Mutating a nanobody against the ribonuclease VapC

Target, bacterial ribonuclease VapC: MIVVDTSVWIDWFQNKSTPQVTTLDDIGDLTDVLIGDIILLEILQGERSDKLAAAIHSRLKRFGFVPMLTPELAVKAAANYRKLRGLGKTVRKTADLIIGTYCIEHGHKLLQNDRDFQPMADHLGLQLA

Starting nanobody, numbered sequentially rather than by an antibody scheme: QVQLVESGGGSVQAGGSLRLSCAASGSTSKIHIFGWFRQAPGKEREGVAALNKFLDVTYYADSVKGRFTVSLDNAKNTVYLQMNSLKPEDTALYYCAAALEYRGEELSEEQYDYWGQGTQVTVSA

This is the structural model for those sequences.
């Protein structure tokens, strides 16, 4: 499965010409794409109006929605943060730590355009799409 | 490349209606947002209405809400501006605009990359 990060979804809605948007557009089977609940929150919280947020939410309903954060995942995400800190690395956003840990634990690839994920790819086995 | 051609301008009495058309050609499937702008004599060009094609969401300047309606005929690649209850203050050169990228500035000139030549609307008292 492929989890698509918030920044790629935002670029997709803006019709920006990026490699990540091209990769997303080229996915033939939409059942391969997952939208985490935390990612959905980040997409929608950035909108200026309820009308825009509702339109975006409606457009996204064709993909699979999944809950990302559980108590069990939170323990693993916190351990991942401490492991990276011991290596002199950090993930700046808690949401990115949760997203990356979810992808590791479920064996999903992450499609992203955010350097915040690079330490998890380098040291924790996060697979990038 | 996108080319835009406006039509439907003319003269009308206050309280009347006009419908402007903007025919788009070229890379029209890539157009993400359309806008309508106007420039009255001695004034800066201002945003009047916009339509985000991807989300099917419309935007209006406060001065025209409830009187103007923007719509799209996707099969013809033509965007329309229906102008009802026209006032002398609506007298202006009206421009169609388009962009391939949405930048969040629906009624600002900075959102748009492609522009038509304009069509004149004159509303007499």
């Amino acid at each position: 499965m492929i989890v698509v990060d918030t920044s790629v979804w935002i670029d997709w809605f803006q019709n920006k010409s990026t490699p990540q948007v091209t990769t997303l557009d080229d996915i033939g089977d939409l059942t391969d794409v997952l939208i985490g609940d935390i990612i959905l929150l980040e997409i929608l919280q950035g909108e200026r109006s309820d009308k825009l947020a509702a339109a975006i939410h409606s457009r996204l309903k064709r993909f699979g929605f999944v809950p990302m954060l559980t108590p069990e995942l939170a323990v693993k995400a916190a351990a991942n943060y401490r492991k990276l800190r011991g290596l002199g690395k950090t993930v700046r956003k808690t949401a990115d730590l949760i997203i990356g840990t979810y992808c590791i634990e479920h064996g999903h690839k992450l499609l992203q355009n955010d350097r915040d994920f690079q330490p998890m790819a380098d040291h924790l086995g996060l697979q990038l799409a | 490349q996108v080319q835009l051609v406006e039509s439907g301008g003319g003269s009308v009495q206050a309280g009347g209606s006009l419908r402007l058309s903007c025919a788009a050609s070229g890379s029209t499937s890539k157009i993400h947002i359309f806008g309508w702008f106007r420039q009255a004599p001695g004034k800066e060009r201002e945003g009047v209405a916009a339509l985000n094609k991807f989300l099917d969401v419309t935007y209006y300047a406060d001065s025209v809400k409830g009187r103007f309606t923007v719509s799209l005929d996707n099969a013809k690649n033509t965007v329309y501006l229906q102008m009802n209850s026209l006032k002398p203050e609506d007298t202006a050169l009206y421009y169609c605009a388009a962009a391939l990228e949405y930048r969040g500035e629906e009624l600002s000139e900075e959102q748009y990359d492609y522009w038509g030549q304009g069509t004149q609307v004159t509303v007499s008292a």

All structures and binding changes described here are computed predictions, not measurements.

1. Y102P, in CDR3, is predicted to be damaging. Tyr102 packs against the target's Gln14, shares a backbone-to-backbone hydrogen bond with it, and hydrogen bonds to the target's Arg48. The proline variant has no reliable docked structure. Proline lacks both the aromatic side chain and a backbone NH, so either loss could be responsible. The starting design remains the reference.

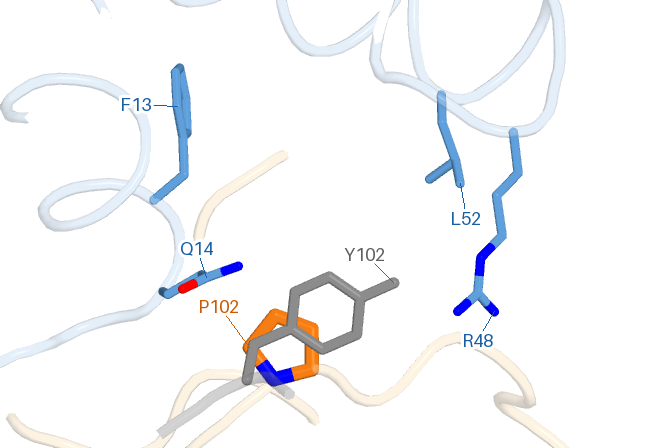
Y102P near the target's Phe13, Gln14, Arg48 and Leu52, with the old side chain in gray, the new one in orange and target residues in blue. Each close-up shows one of several predicted models, with close polar atoms joined by dashes; the text counts only contacts that most of the models share.

2. With V57S in CDR2, predicted affinity decreases. Val57 rests against the target's Lys51, whereas the serine variant cannot be placed with confidence. Lysine has a long hydrocarbon stem beneath its charge, and a small polar side chain probably covers it poorly. Valine stays.

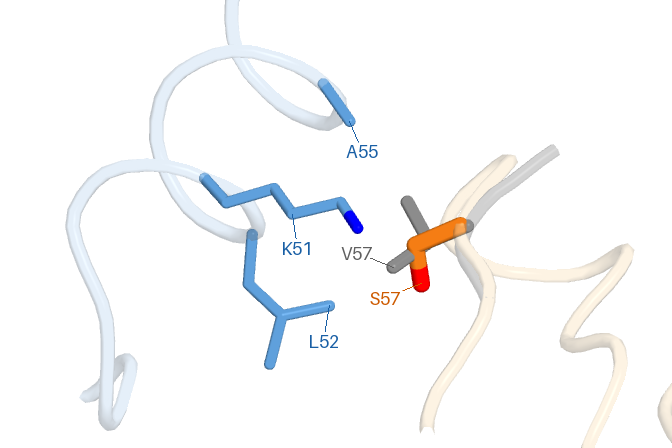
V57S laid onto the reference pose, beside the target's Lys51, Leu52 and Ala55.

3. H32L, in CDR1, is predicted to be advantageous. His32 hydrogen bonds to the backbone of the target's Phe13 and packs against Asn15. Leucine gives up that bond but lies against both Gln14 and Asn15, while the binder's Glu101 loses its packing on the target's Lys16. A close fit seems to matter more here than the hydrogen bond. This variant becomes the reference.

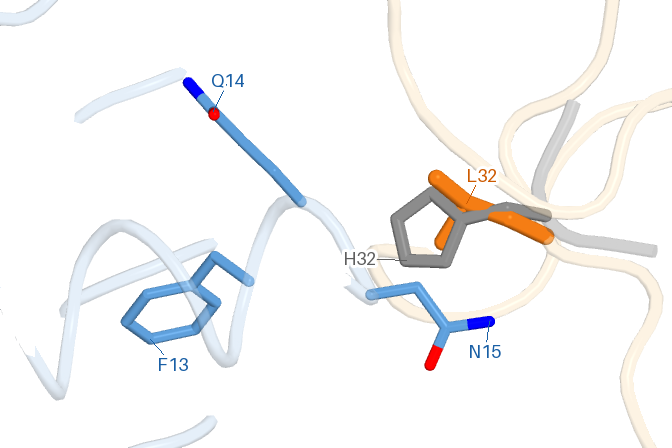
H32L with the target's Phe13, Gln14 and Asn15.

4. V57Y is tolerated, with essentially no predicted change. Tyrosine touches the same target residues as valine does in this reference, Lys51 and Leu52. Elsewhere, the binder's Phe54 gains packing on the target's Arg59, and the binder's Thr58 loses a backbone hydrogen bond to Lys51. These shifts may cancel, and the mutation is not adopted.

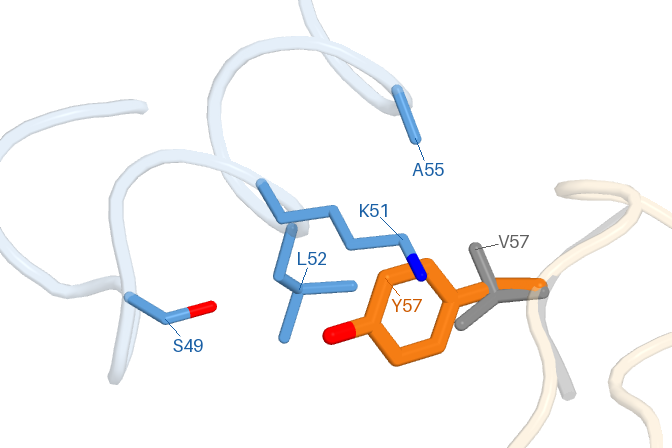
V57Y with the target's Ser49, Lys51, Leu52 and Ala55.

5. K53E, in CDR2, is far inferior by the score. Lys53 has no consistent contact with the target, yet reversing its charge leaves no credible docked structure. The contacts do not explain this, though an effect on loop shape or longer-range electrostatics is possible. Lysine is retained.

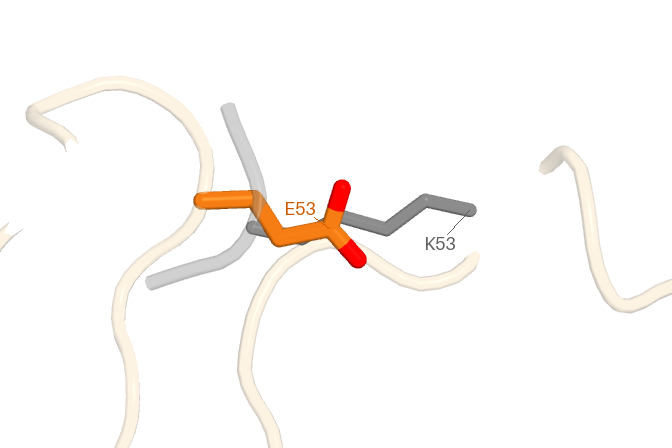
K53E laid onto the reference pose, with no target residue close enough to draw.

6. Predicted affinity decreases sharply with L55A. The binder's Leu55, in CDR2, sits on a nonpolar patch formed by the target's Phe13, Ala55 and Ile56. With alanine, the complex is no longer modelled confidently. A lone methyl group is probably too small to cover this patch, and the reference is unchanged.

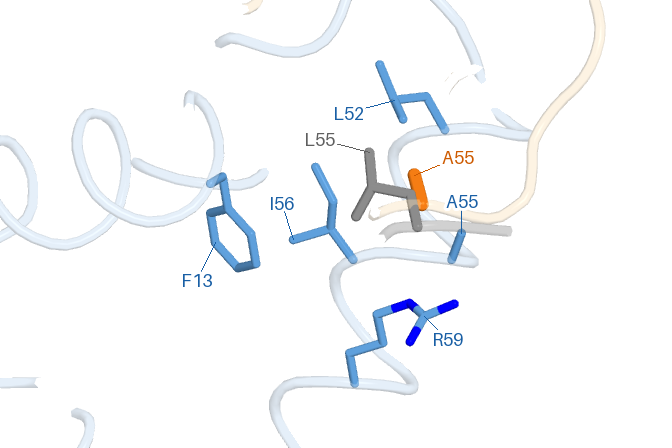
L55A with the target's Phe13, Leu52, Ala55, Ile56 and Arg59.

7. F54K, also in CDR2, is superior by the score. Phe54 packs against the target's Trp12 and Phe13 and makes a backbone hydrogen bond to Arg59. Lysine keeps the Phe13 and Arg59 contacts, and adds hydrogen bonds to the Trp12 backbone and to Asn15. Its stem can apparently stand in for the ring, while its amino group reaches polar partners that phenylalanine cannot use. This is the new reference.

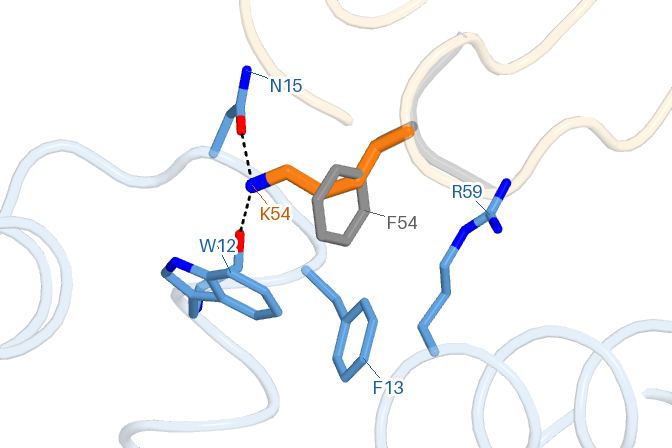
F54K with the target's Trp12, Phe13, Asn15 and Arg59.

8. L32M is predicted to be severely damaging. Leu32 lies against the target's Gln14 and Asn15, but the methionine variant finds no dependable placement. Both side chains are hydrophobic, so leucine's advantage may come from its compact, branched shape, which the longer and more flexible methionine lacks. Leucine stays.

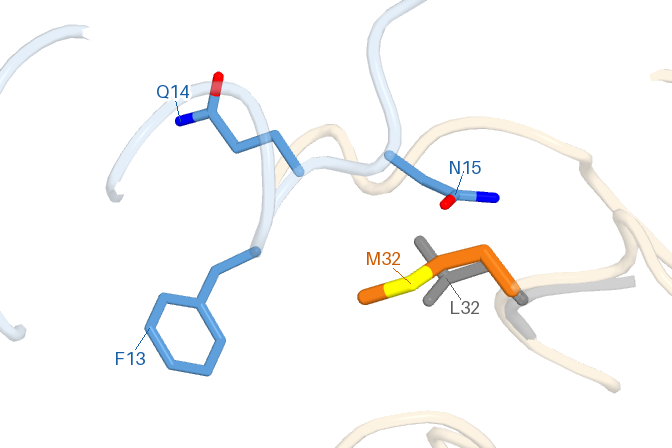
L32M with the target's Phe13, Gln14 and Asn15.

9. For E101S, in CDR3, predicted affinity decreases. In the current reference, Glu101 packs against the target's Lys16 and forms a salt bridge with it. Serine, short and uncharged, touches Asn15 instead. Losing the Lys16 interaction is the likely cost, and glutamate is kept.

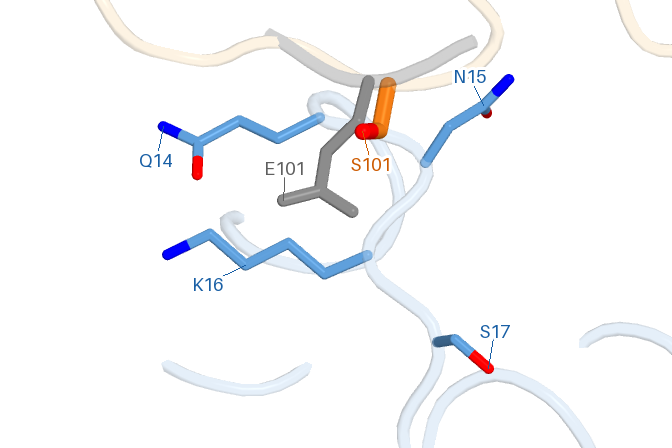
E101S with the target's Gln14, Asn15, Lys16 and Ser17.

10. L100M, in CDR3, is predicted to be tolerated, scoring about level with the reference. Leucine and methionine both hydrogen bond to the target's Asn15 through their backbone, which probably explains why the side-chain swap matters so little. It is not carried forward.

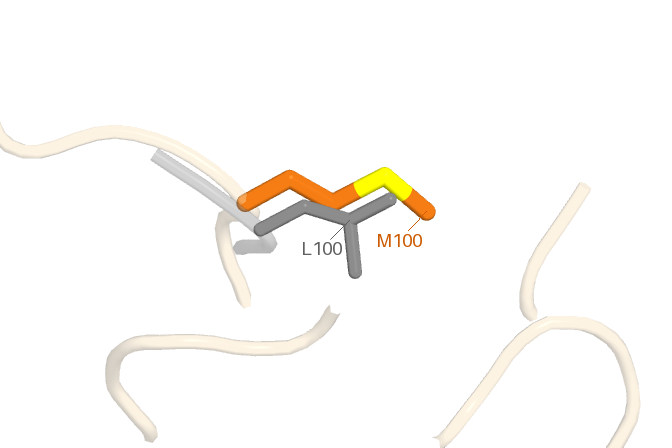
L100M, with no target residue close enough to draw.

11. K54L is inferior by the score. Leucine preserves the packing on the target's Phe13 and the backbone hydrogen bond to Arg59, but loses lysine's bonds to the Trp12 backbone and Asn15. Like the original phenylalanine, it has no polar tip, which supports the idea that those bonds give lysine its edge. Lys54 remains.

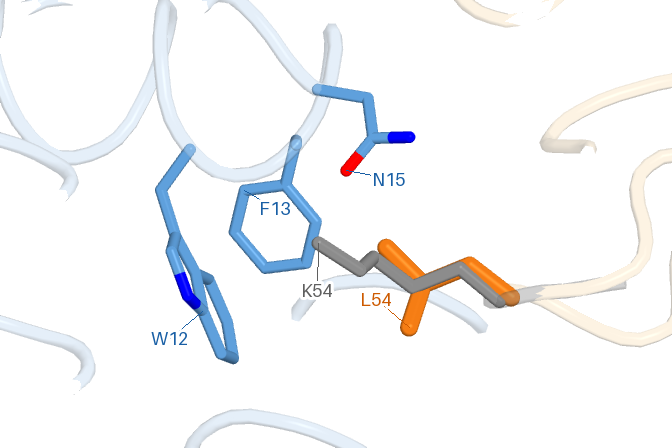
K54L with the target's Trp12, Phe13 and Asn15.

12. Y59H, in CDR2, leaves predicted affinity about where it was. The binder's Tyr59 leans on the target's Leu52, and histidine does the same. A smaller, more polar ring seems adequate for this contact but offers no gain, so the reference stands.

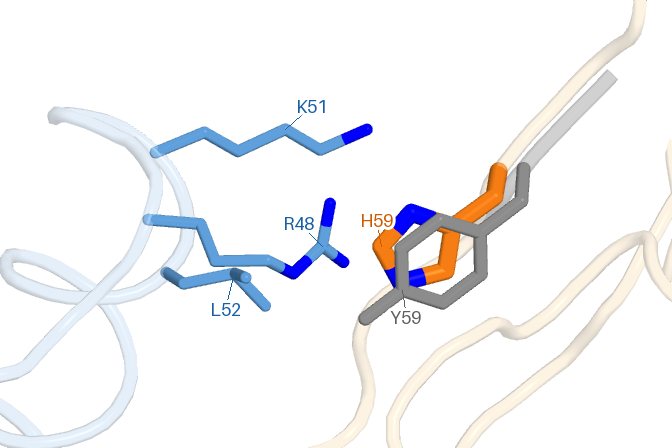
Y59H with the target's Arg48, Lys51 and Leu52.

13. Predicted affinity increases with L55I. The binder's Leu55 touches the target's Phe13, Ala55 and Ile56, whereas isoleucine touches only Phe13. Next door, the binder's Lys54 gains packing on the target's Trp12. Isoleucine keeps the bulk that alanine lacks, and branching closer to the backbone may seat the loop better, although the contacts alone do not clearly account for the gain. The variant takes over as the reference.

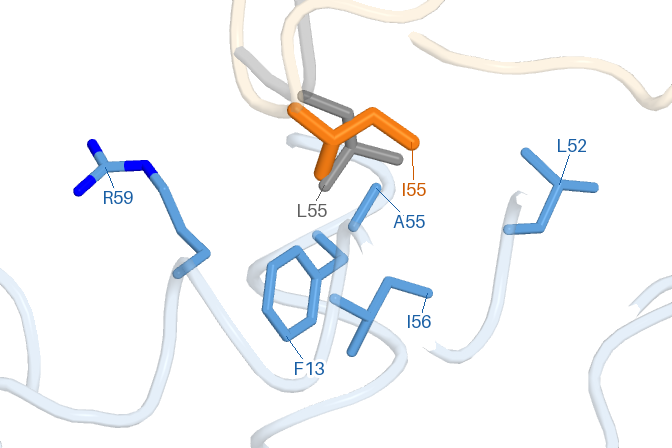
L55I with the target's Phe13, Leu52, Ala55, Ile56 and Arg59.

14. Y59F is tolerated, with no appreciable predicted effect. Phenylalanine keeps tyrosine's contact with the target's Leu52, and the binder's Ile55 picks up the target's Ala55. As with histidine, the result suggests that the tyrosine hydroxyl contributes little. The mutation is not kept.

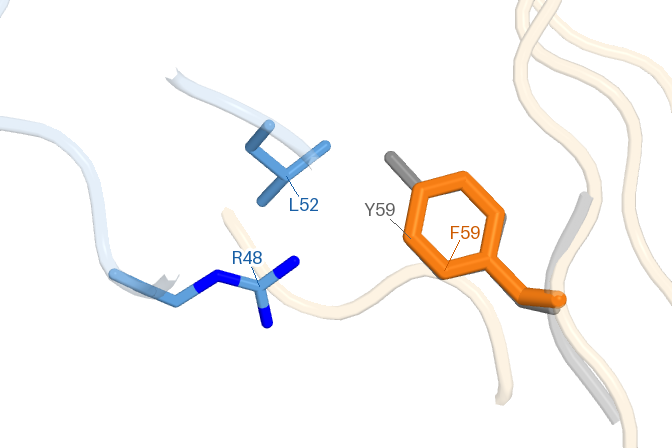
Y59F with the target's Arg48 and Leu52.

15. E109P, in CDR3, is neutral by the score. Neither residue has a lasting contact with the target, and this part of the loop appears to accept both the lost charge and a stiffer backbone. The reference keeps Glu109.

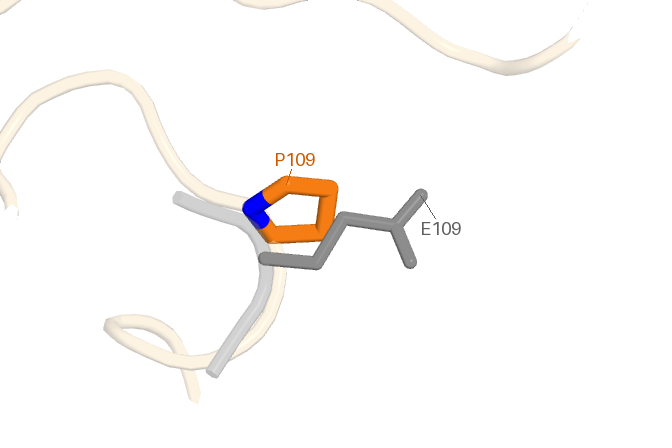
E109P, with no target residue close enough to draw.

16. I33L, V57Y and L100M together are predicted to be advantageous. Position 33, in CDR1, has no steady target contact with either side chain, and Met100 keeps the backbone hydrogen bond to the target's Asn15. Val57 touches only the target's Leu52 in this reference, while Tyr57 spreads across Lys51, Leu52 and Ala55. The binder's Ile55 also gains the target's Arg59, and the binder's Tyr59 loses Leu52. Broader coverage of the helix is a plausible contributor. However, V57Y and L100M were each neutral on earlier references and I33L is untested alone, so no single mutation can take the credit. All three enter the reference.

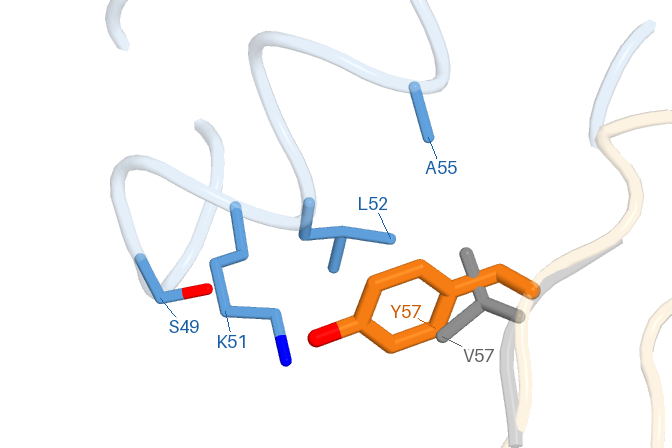
V57Y in the triple variant, with the target's Ser49, Lys51, Leu52 and Ala55.

17. E101D is predicted to be damaging. Glu101 packs against the target's Lys16, while aspartate, one methylene shorter, touches Asn15 instead, just as serine does. Since the negative charge is preserved, reach appears to matter at this position. Glutamate is retained.

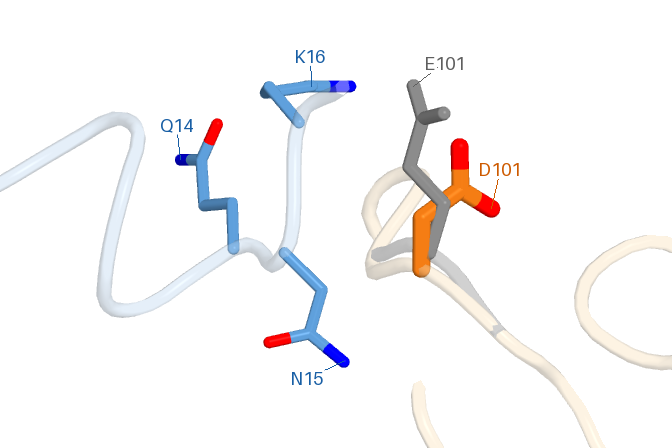
E101D with the target's Gln14, Asn15 and Lys16.

18. With K30N, in CDR1, predicted affinity is essentially unchanged. Both residues use their backbone to hydrogen bond to the target's Asn15, so the lysine side chain seems dispensable. The reference stays as it is.

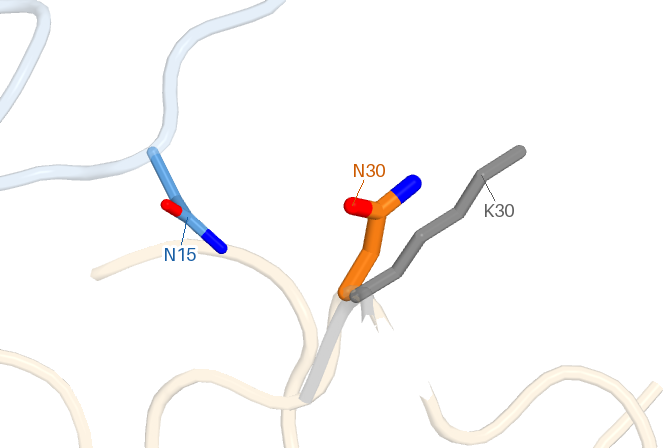
K30N with the target's Asn15.

The best design overall is variant 16, carrying H32L, I33L, F54K, L55I, V57Y and L100M. Its predicted binding is far better than that of the starting nanobody, although the modelled interface is only moderately confident.

Final sequence: QVQLVESGGGSVQAGGSLRLSCAASGSTSKILLFGWFRQAPGKEREGVAALNKKIDYTYYADSVKGRFTVSLDNAKNTVYLQMNSLKPEDTALYYCAAAMEYRGEELSEEQYDYWGQGTQVTVSA

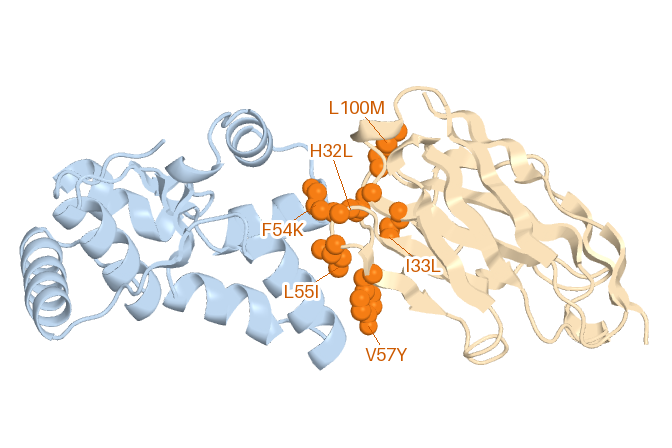
The whole final complex, with the target in pale blue, the binder in pale orange and the side chains that differ from the start as orange spheres.

Against this target, the predictions favor a binder that engages two areas. Along the target's Trp12 to Lys16, they favor a compact leucine at binder position 32, a lysine at 54 that both packs and donates hydrogen bonds, and a glutamate at 101 long enough to reach Lys16. The binder's Tyr102 pairs with Gln14, while positions 30 and 100 bind Asn15 through the backbone and accept the side-chain swaps tried.

On the target's helix from Lys51 to Arg59, the predictions favor nonpolar bulk. Isoleucine does best at binder position 55, bridging the target's Phe13, Ile56 and Arg59, and position 57 takes valine or tyrosine. Nearby, the binder's Glu106 holds a salt bridge to the target's Arg48, though no variant tests its importance. The changes predicted to be worth avoiding in the binder are small side chains at 55 or 57, shorter ones at 101, methionine at 32, a purely nonpolar residue at 54, proline at 102 and charge reversal at 53.